# A nanobody against a TrpR-like protein, YerC/YecD

The starting design is a 118-residue nanobody directed at the TrpR-like protein YerC/YecD from the Microgenomates group.

Target sequence: MSENFPDTKDKQLIKALASLKTPAEVQAFLRDIFTISEIKEAANRFEMARLLWSTKKSYLEIAAATKASATTVTRVADWLFKKGGSGYQVALKRLFPSKKS

Starting nanobody: QVQLVETGGGLVQAGGSLRLSCATSGFTFDRVPDGWYRQAPGKERELVASILSRGIIIYADSVKGRFTISRDNAKNTISLEMNSLKPDDTAVYYCNIKLLENRGEDNWGQGTQVTVSS

In silico complex, binder last:
Amino acid sequence: MSENFPDTKDKQLIKALASLKTPAEVQAFLRDIFTISEIKEAANRFEMARLLWSTKKSYLEIAAATKASATTVTRVADWLFKKGGSGYQVALKRLFPSKKS
Amino acid sequence: QVQLVETGGGLVQAGGSLRLSCATSGFTFDRVPDGWYRQAPGKERELVASILSRGIIIYADSVKGRFTISRDNAKNTISLEMNSLKPDDTAVYYCNIKLLENRGEDNWGQGTQVTVSS
């Protein structure tokens, strides 16, 4: 079940997401398939990833800014930089490309 | 010490081709991400192409189908093959890499000028 990703049902969801073409379509689908709490948790996780990607803020500063534990921020960082993170990286590279410091 | 050195820039006629190379040292190629950016006079630096740690490649819409990014781990190089060049491609091209040490700190090369004449 959860050990085999993506399975057939997962692939159908992935196809549905890839078919959405506008922010309005994505917003409608997210609202239909997730609770508000789930959407807010996902959005907060992406904000952690953005802060890790785009700033020099410490993990504690990011935890405070996102009202999350430092443990949660560390797990996001591990995924983003060490364990895979390609989905984060695609979105972050397109929306918040690197700037010369 | 991380070093990135771009080569391969120059003057070329519209429709022509160039191949940029970025020689890298002082890190391993498991760092995320690596890619090419460009900056035209009076404009902000923009992403041109990037290779992500899992092999996903992204391109700016303006270069898709004309440019190809590749990485050679044995030679420690990141390359950008540029075909069907247009005057709008005129810019300084920069190699960039984020190092996982220090939270994906950006490292930039010195840049190489590409000038496409009409």

Numbering is sequential along each chain, with no antibody scheme applied. All structures and binding effects here are computed predictions, and none has been measured.

The nanobody's CDR2 lays Leu52, Ile56 and Ile58 along the target helix bearing Gln89, Val90, Lys93 and Arg94. CDR3 reaches the target's Trp53 and Phe81, and its Arg103 hydrogen-bonds to the target backbone at Leu51, Leu52, Thr55 and Lys57. Framework residues Tyr37, Arg45 and Trp108 meet the target's tail, from Pro97 to Lys100.

Each mutant is built from the best design so far and compared with it. Its mutations carry forward only where stated.

## CDR2 and the neighboring loops

L52F with S53R is predicted to be neutral. The binder's Leu52 rests on target Gln89 and Val90, and the larger Phe52 also covers Ser86 and Lys93. Arg53 replaces a marginal serine contact with a hydrogen bond to the target's Lys82 backbone. However, binder Tyr37 and Arg54 lose their hydrogen bonds to target Lys93 and Lys83, so gains and losses may cancel.

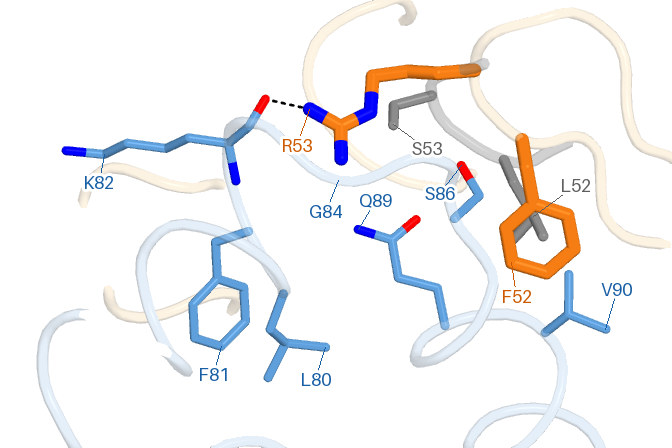
L52F and S53R near target Lys82, Ser86, Gln89 and Val90, with old side chains gray, new ones orange and target residues blue. Here and below, any dashes link polar atoms that lie close in one sampled model; some don't hold up in repeat predictions, and the text doesn't count them.

The I56V, L100A mutant is computed to be strongly unfavorable. Both mutations trim hydrophobic side chains: Ile56 lay against the target's Val90, and Leu100 against its Phe81. Lost nonpolar contact is a plausible cause, but the mutant cannot be placed reliably, and neither mutation is isolated.

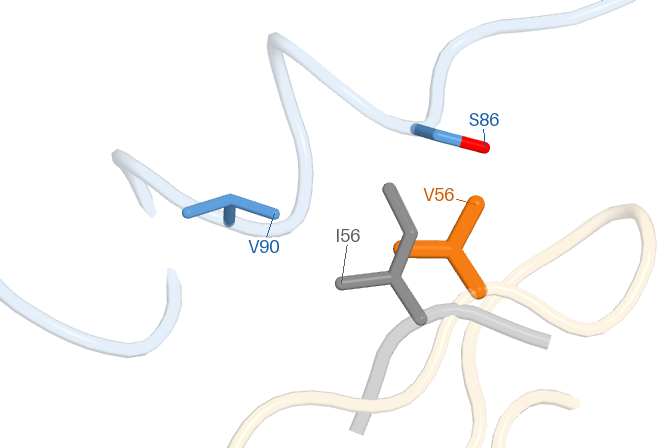
I56V beside target Ser86 and Val90.

Pairing L52R with L100F is predicted to be strongly deleterious. No dependable binding mode emerges. Arginine would bring positive charge to the leucine's place by target Val90, near Lys93, while phenylalanine would need more room beside target Phe81. Either could be responsible.

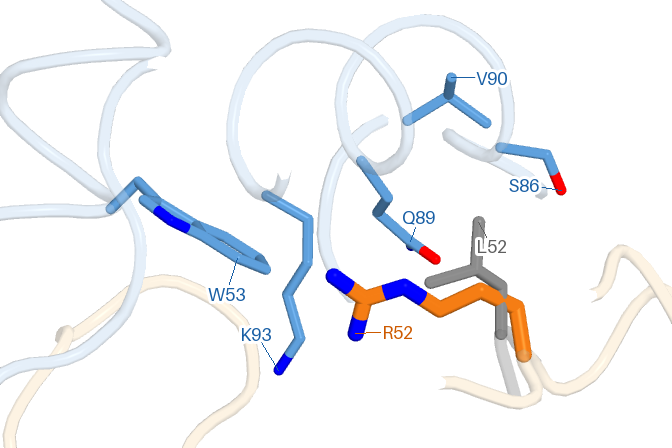
L52R laid onto the earlier design's pose, near target Gln89, Val90 and Lys93.

R54I plus I56T is computed to be unfavorable. Isoleucine cannot reproduce the side-chain hydrogen bond from binder Arg54 to the target's Lys83 backbone, and threonine puts a hydroxyl where Ile56 met target Val90. The mutant's placement is uncertain, so these explanations are tentative.

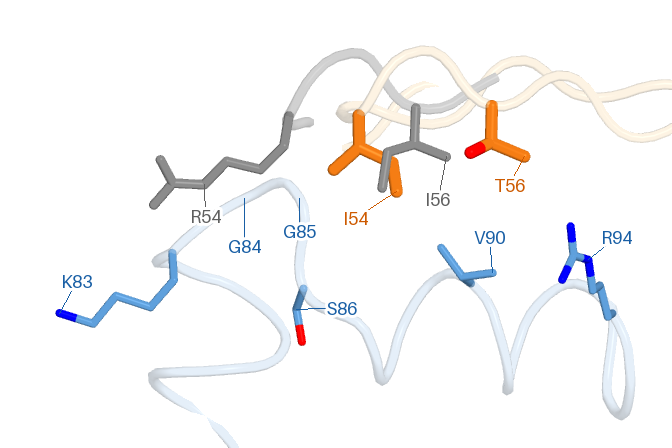
R54I and I56T near target Lys83, Ser86 and Val90.

V32T with R54K is predicted to be beneficial. Binder position 32 has no stable target contact before or after. Lys54 gives up arginine's bond to the target's Lys83 backbone and lies against Gly84 and Ser86, while the hydrogen bond to target Lys93 passes from binder Tyr37 to Ser50. The slimmer lysine may suit this turn, though the contacts offer no clear explanation. This mutant becomes the best design so far.

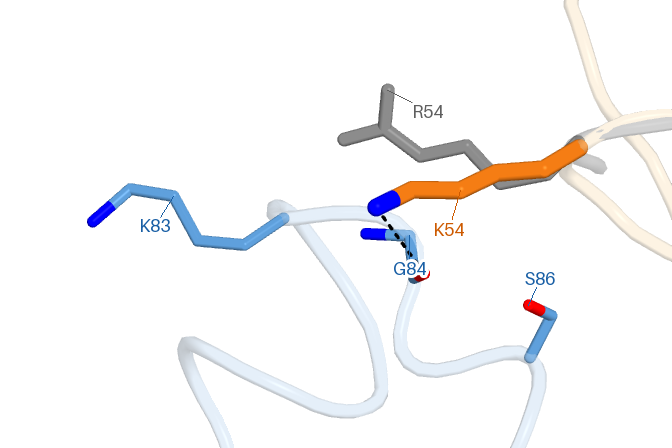
R54K beside target Lys83, Gly84 and Ser86.

For I58N with R103Y, the computed effect is strongly unfavorable. The binder's Ile58 covered target Val90 and Arg94, a poor setting for a small amide. Arg103 donated hydrogen bonds to the backbone of target Leu52, Thr55 and Lys57, a network that tyrosine's single hydroxyl is unlikely to replace. No trustworthy complex is obtained to separate these effects.

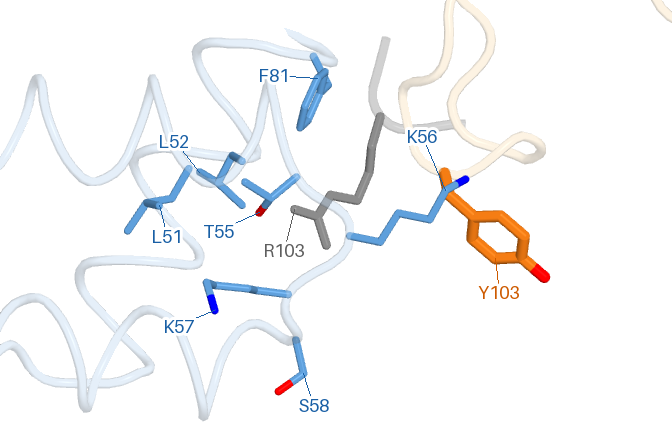
R103Y laid onto the earlier design's pose, near target Leu52, Thr55, Lys57 and Phe81.

D34N and G104F together are predicted to be strongly deleterious. The binder's Asp34 only grazed target Lys93, and Gly104 only grazed Phe81, so direct contacts explain little, and the mutant's position is unresolved. It may suffer from removing a negative charge near a lysine, or from stiffening and crowding CDR3.

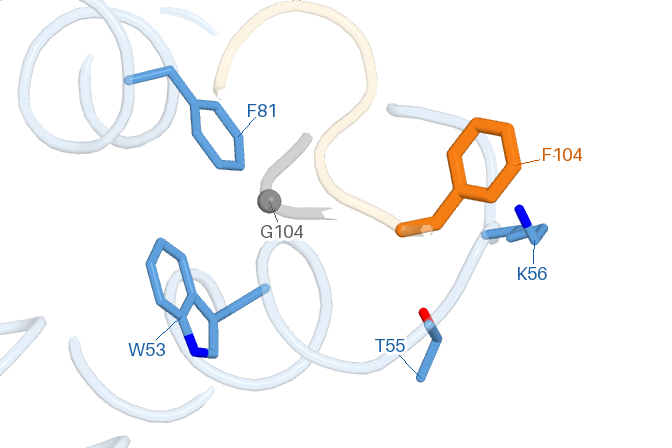
G104F laid onto the earlier design's pose, near target Trp53, Lys56 and Phe81.

## The Val90 helix and the target's tail

The L52I, I56T mutant is computed to be unfavorable. The binder's Leu52 touched target Gln89, Val90 and Lys93, whereas Ile52 trades Val90 for Ser86. Thr56 also keeps only a faint contact with Val90, so that hydrophobic spot is probably less well covered. Binder Tyr37 loses its hydrogen bonds to target Ser98 as well.

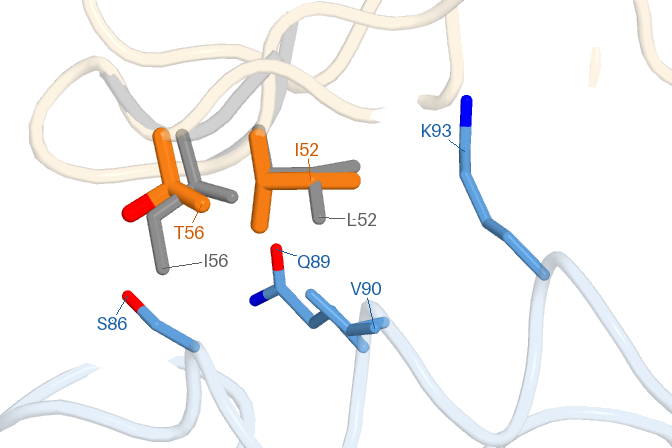
L52I and I56T near target Ser86, Gln89, Val90 and Lys93.

Combining K54P with D106Y is predicted to be deleterious. Pro54 loses the lysine's contacts with target Gly84 and Ser86, and Tyr106 leans on target Ser98 without the hydrogen bond that aspartate made. The binder shifts, and its Tyr37 also leaves Ser98. Proline's rigidity or tyrosine's bulk could drive the movement.

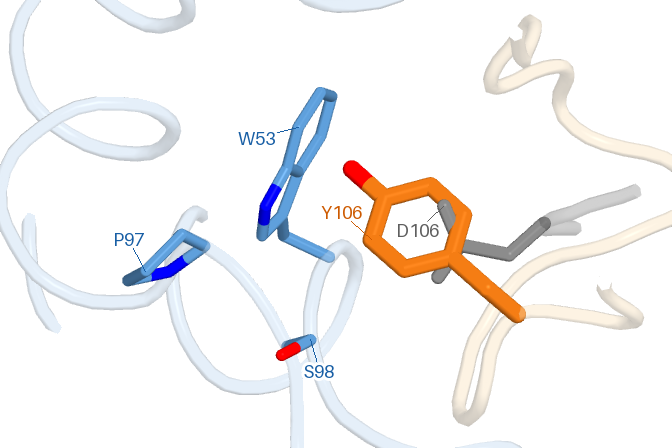
D106Y near target Trp53, Pro97 and Ser98.

K54R with I56L is computed to be unfavorable. Arg54 recovers its hydrogen bond to the target's Lys83 backbone but no longer rests on Ser86. Leu56, branched differently from isoleucine, only skims target Val90, and binder Tyr37 again parts from target Ser98. The restored bond, along with one from binder Lys98 to the target's Trp53 backbone, apparently does not compensate.

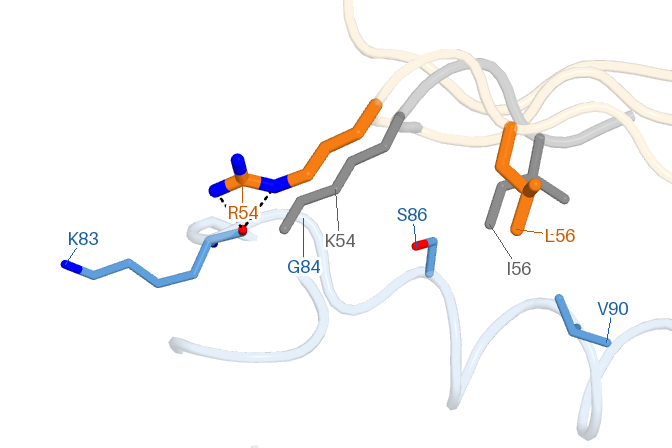
K54R and I56L near target Lys83, Gly84, Ser86 and Val90.

The pair S50Q and L52V is predicted to be strongly deleterious. The binder's Ser50 hydrogen-bonded to target Lys93, and Leu52 spanned target Gln89, Val90 and Lys93. Glutamine may be too long for the first role and valine too short for the second, but there is no reliable model of the complex to check this.

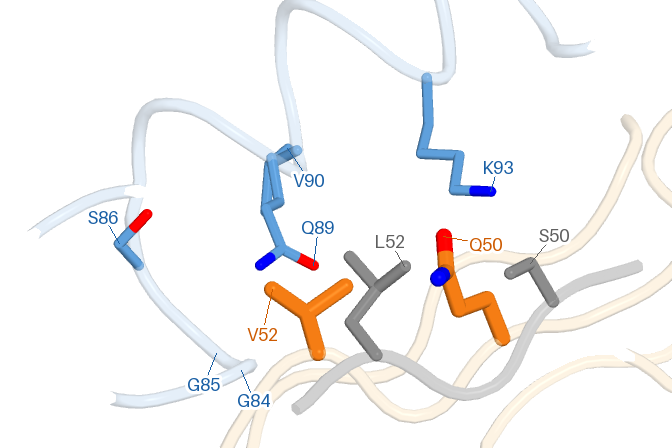
S50Q and L52V near target Gln89, Val90 and Lys93.

## Around Trp53, Phe81 and the CDR2 contact face

P33T with K98R is predicted to be beneficial. Thr33 settles against target Lys93, which proline only brushed. Binder Arg98 gives up lysine's contact with Lys93, stays against target Trp53 and adds a hydrogen bond to its backbone, a natural role for a guanidinium group. Binder Ser53 also bonds to target Ser86. Binder Tyr37 moves from target Ser98 to Pro97, so losing its Ser98 bonds need not be costly. Both mutations join the best design so far.

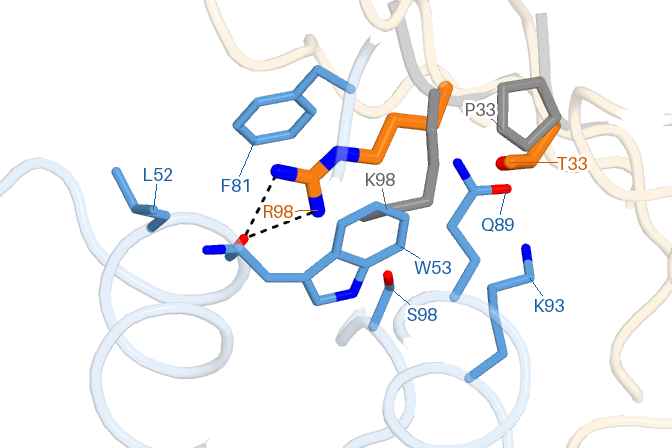
P33T and K98R near target Trp53, Gln89 and Lys93.

L52W plus I58F is computed to be unfavorable. The binder's Trp52 lies against target Gly84 and Ser86, abandoning the leucine's contacts with Gln89, Val90 and Lys93. Phe58 keeps target Val90 but exchanges Arg94 for Ser86. The two rings together may be too bulky to sit closely along the helix, despite new hydrogen bonds elsewhere.

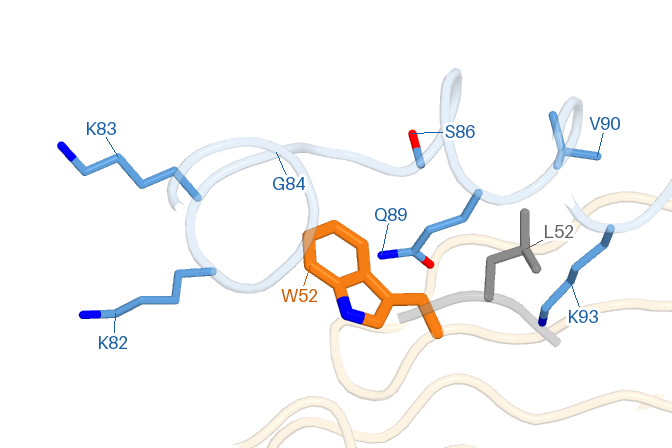
L52W near target Gly84, Ser86, Gln89, Val90 and Lys93.

The I56V, I58V mutant is computed to be favorable. Val56 withdraws from target Val90 and just reaches Ser86, while Val58 keeps Val90 but releases Arg94. New hydrogen bonds join the binder's Tyr59 backbone to target Arg94, binder Tyr37 to the target's Lys93 backbone, and binder Trp108 to target Ser98. Shorter side chains may let the binder sit closer. I56V also appeared with L100A, which suggests that the alanine or the different context drove that earlier loss. Both valines are retained in the new best design so far.

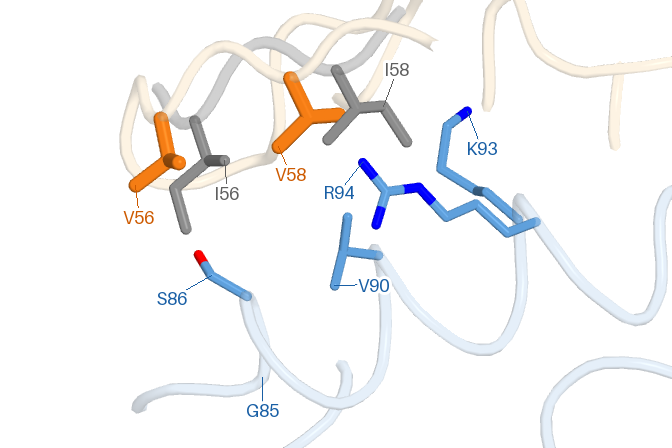
I56V and I58V near target Ser86, Val90, Lys93 and Arg94.

D30G with V58I is predicted to be deleterious. Binder position 30 stays clear of the target with either residue. Ile58 touches target Val90 just as valine did, but the binder's Tyr59 backbone loses its bond to target Arg94. The extra carbon may hold the strand away, although glycine could also loosen CDR1.

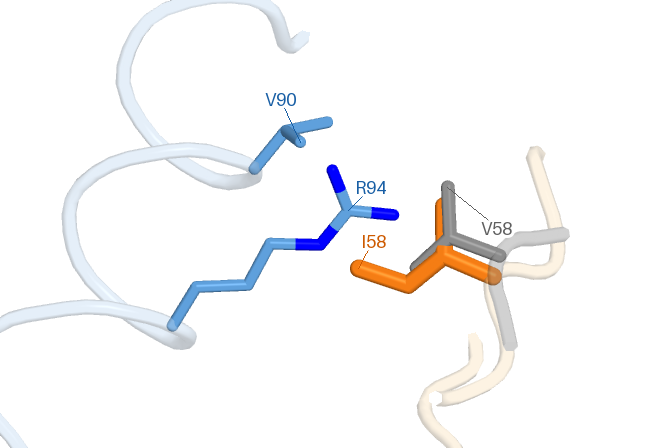
V58I beside target Val90 and Arg94.

Together, T32M and L100K are predicted to be neutral. The binder's Leu100 rested on target Trp53 and Phe81, and the lysine replacing it makes no lasting contact. Met32 now reaches both rings, which threonine did not touch. The methionine seems to take over leucine's job, suggesting that this aromatic patch can be covered from either CDR1 or CDR3.

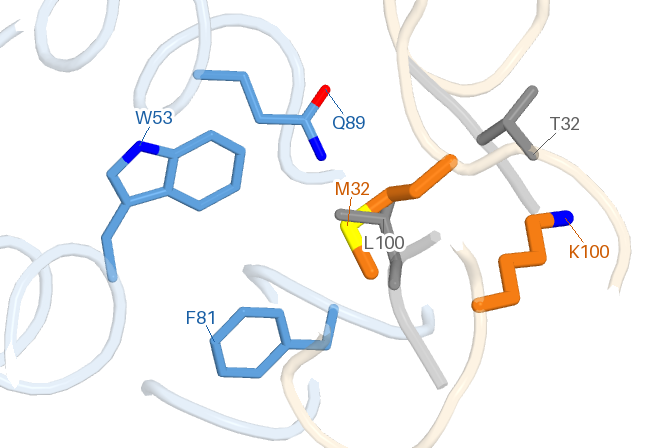
T32M and L100K near target Trp53, Phe81 and Gln89.

R31V with V56I is computed to be unfavorable. The binder's Arg31 hydrogen-bonded to the target's Phe81 backbone and lay along Lys82, and valine does neither. Ile56 makes only glancing contact with target Gly85 and Ser86, and the bond between the binder's Tyr59 backbone and target Arg94 disappears. Either the lost arginine or the added bulk could account for the result.

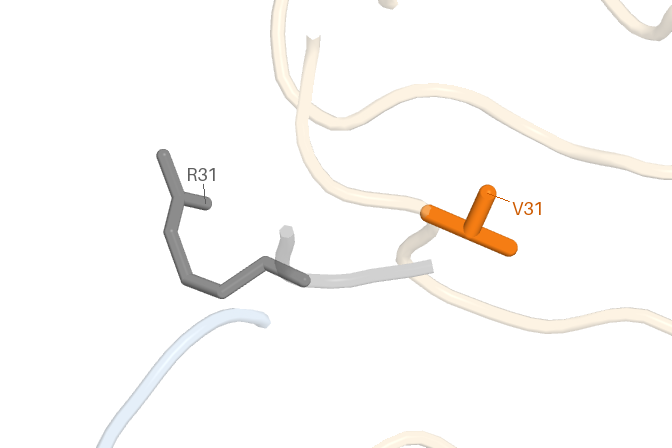
R31V, with the old binder laid onto the new pose and no target residue close enough to be drawn.

## What the target wants from a binder

The best design overall carries V32T, P33T, R54K, I56V, I58V and K98R. It is predicted to bind far better than the starting design, with moderate confidence in the modelled interface.

Final nanobody: QVQLVETGGGLVQAGGSLRLSCATSGFTFDRTTDGWYRQAPGKERELVASILSKGVIVYADSVKGRFTISRDNAKNTISLEMNSLKPDDTAVYYCNIRLLENRGEDNWGQGTQVTVSS

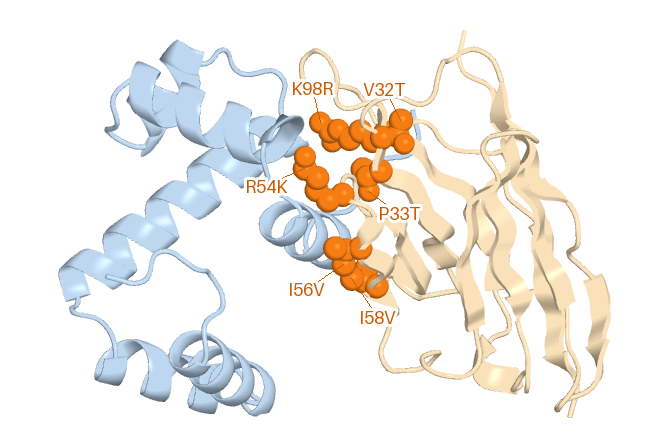
The whole final complex, with the target pale blue, the binder pale orange and side chains that differ from the start as orange spheres.

Because mutations came in pairs, preferences at single positions are inferences. Along the target's Val90 helix, the predictions favor modest aliphatic side chains: leucine at binder position 52 and valines at 56 and 58, with room for the binder's Tyr59 backbone to reach target Arg94. Phenylalanine at 52 is tolerated alongside S53R. The target's Trp53 and Phe81 appear to need a hydrophobic partner, supplied by binder Leu100 or alternatively Met32.

The predictions also favor long hydrogen-bond donors aimed at exposed target backbone, even though the site is rich in lysine. In the final design, binder Arg31 reaches Phe81, Lys54 reaches Lys82, Arg98 reaches Trp53, and Arg103 reaches Leu52, Thr55 and Lys57. Binder Glu105 forms a salt bridge with target Lys56, while Asp106 and Trp108 hydrogen-bond to target Ser98.

The changes to avoid, on these predictions, are positive charge or β-branching at binder position 52, large rings at both 52 and 58, polar residues at 56 or 58, and bulk at 104. The same goes for replacing the donors at 31, 54 or 103 with hydrophobic or aromatic residues, or shrinking Leu100 with nothing else to cover the target's aromatic patch.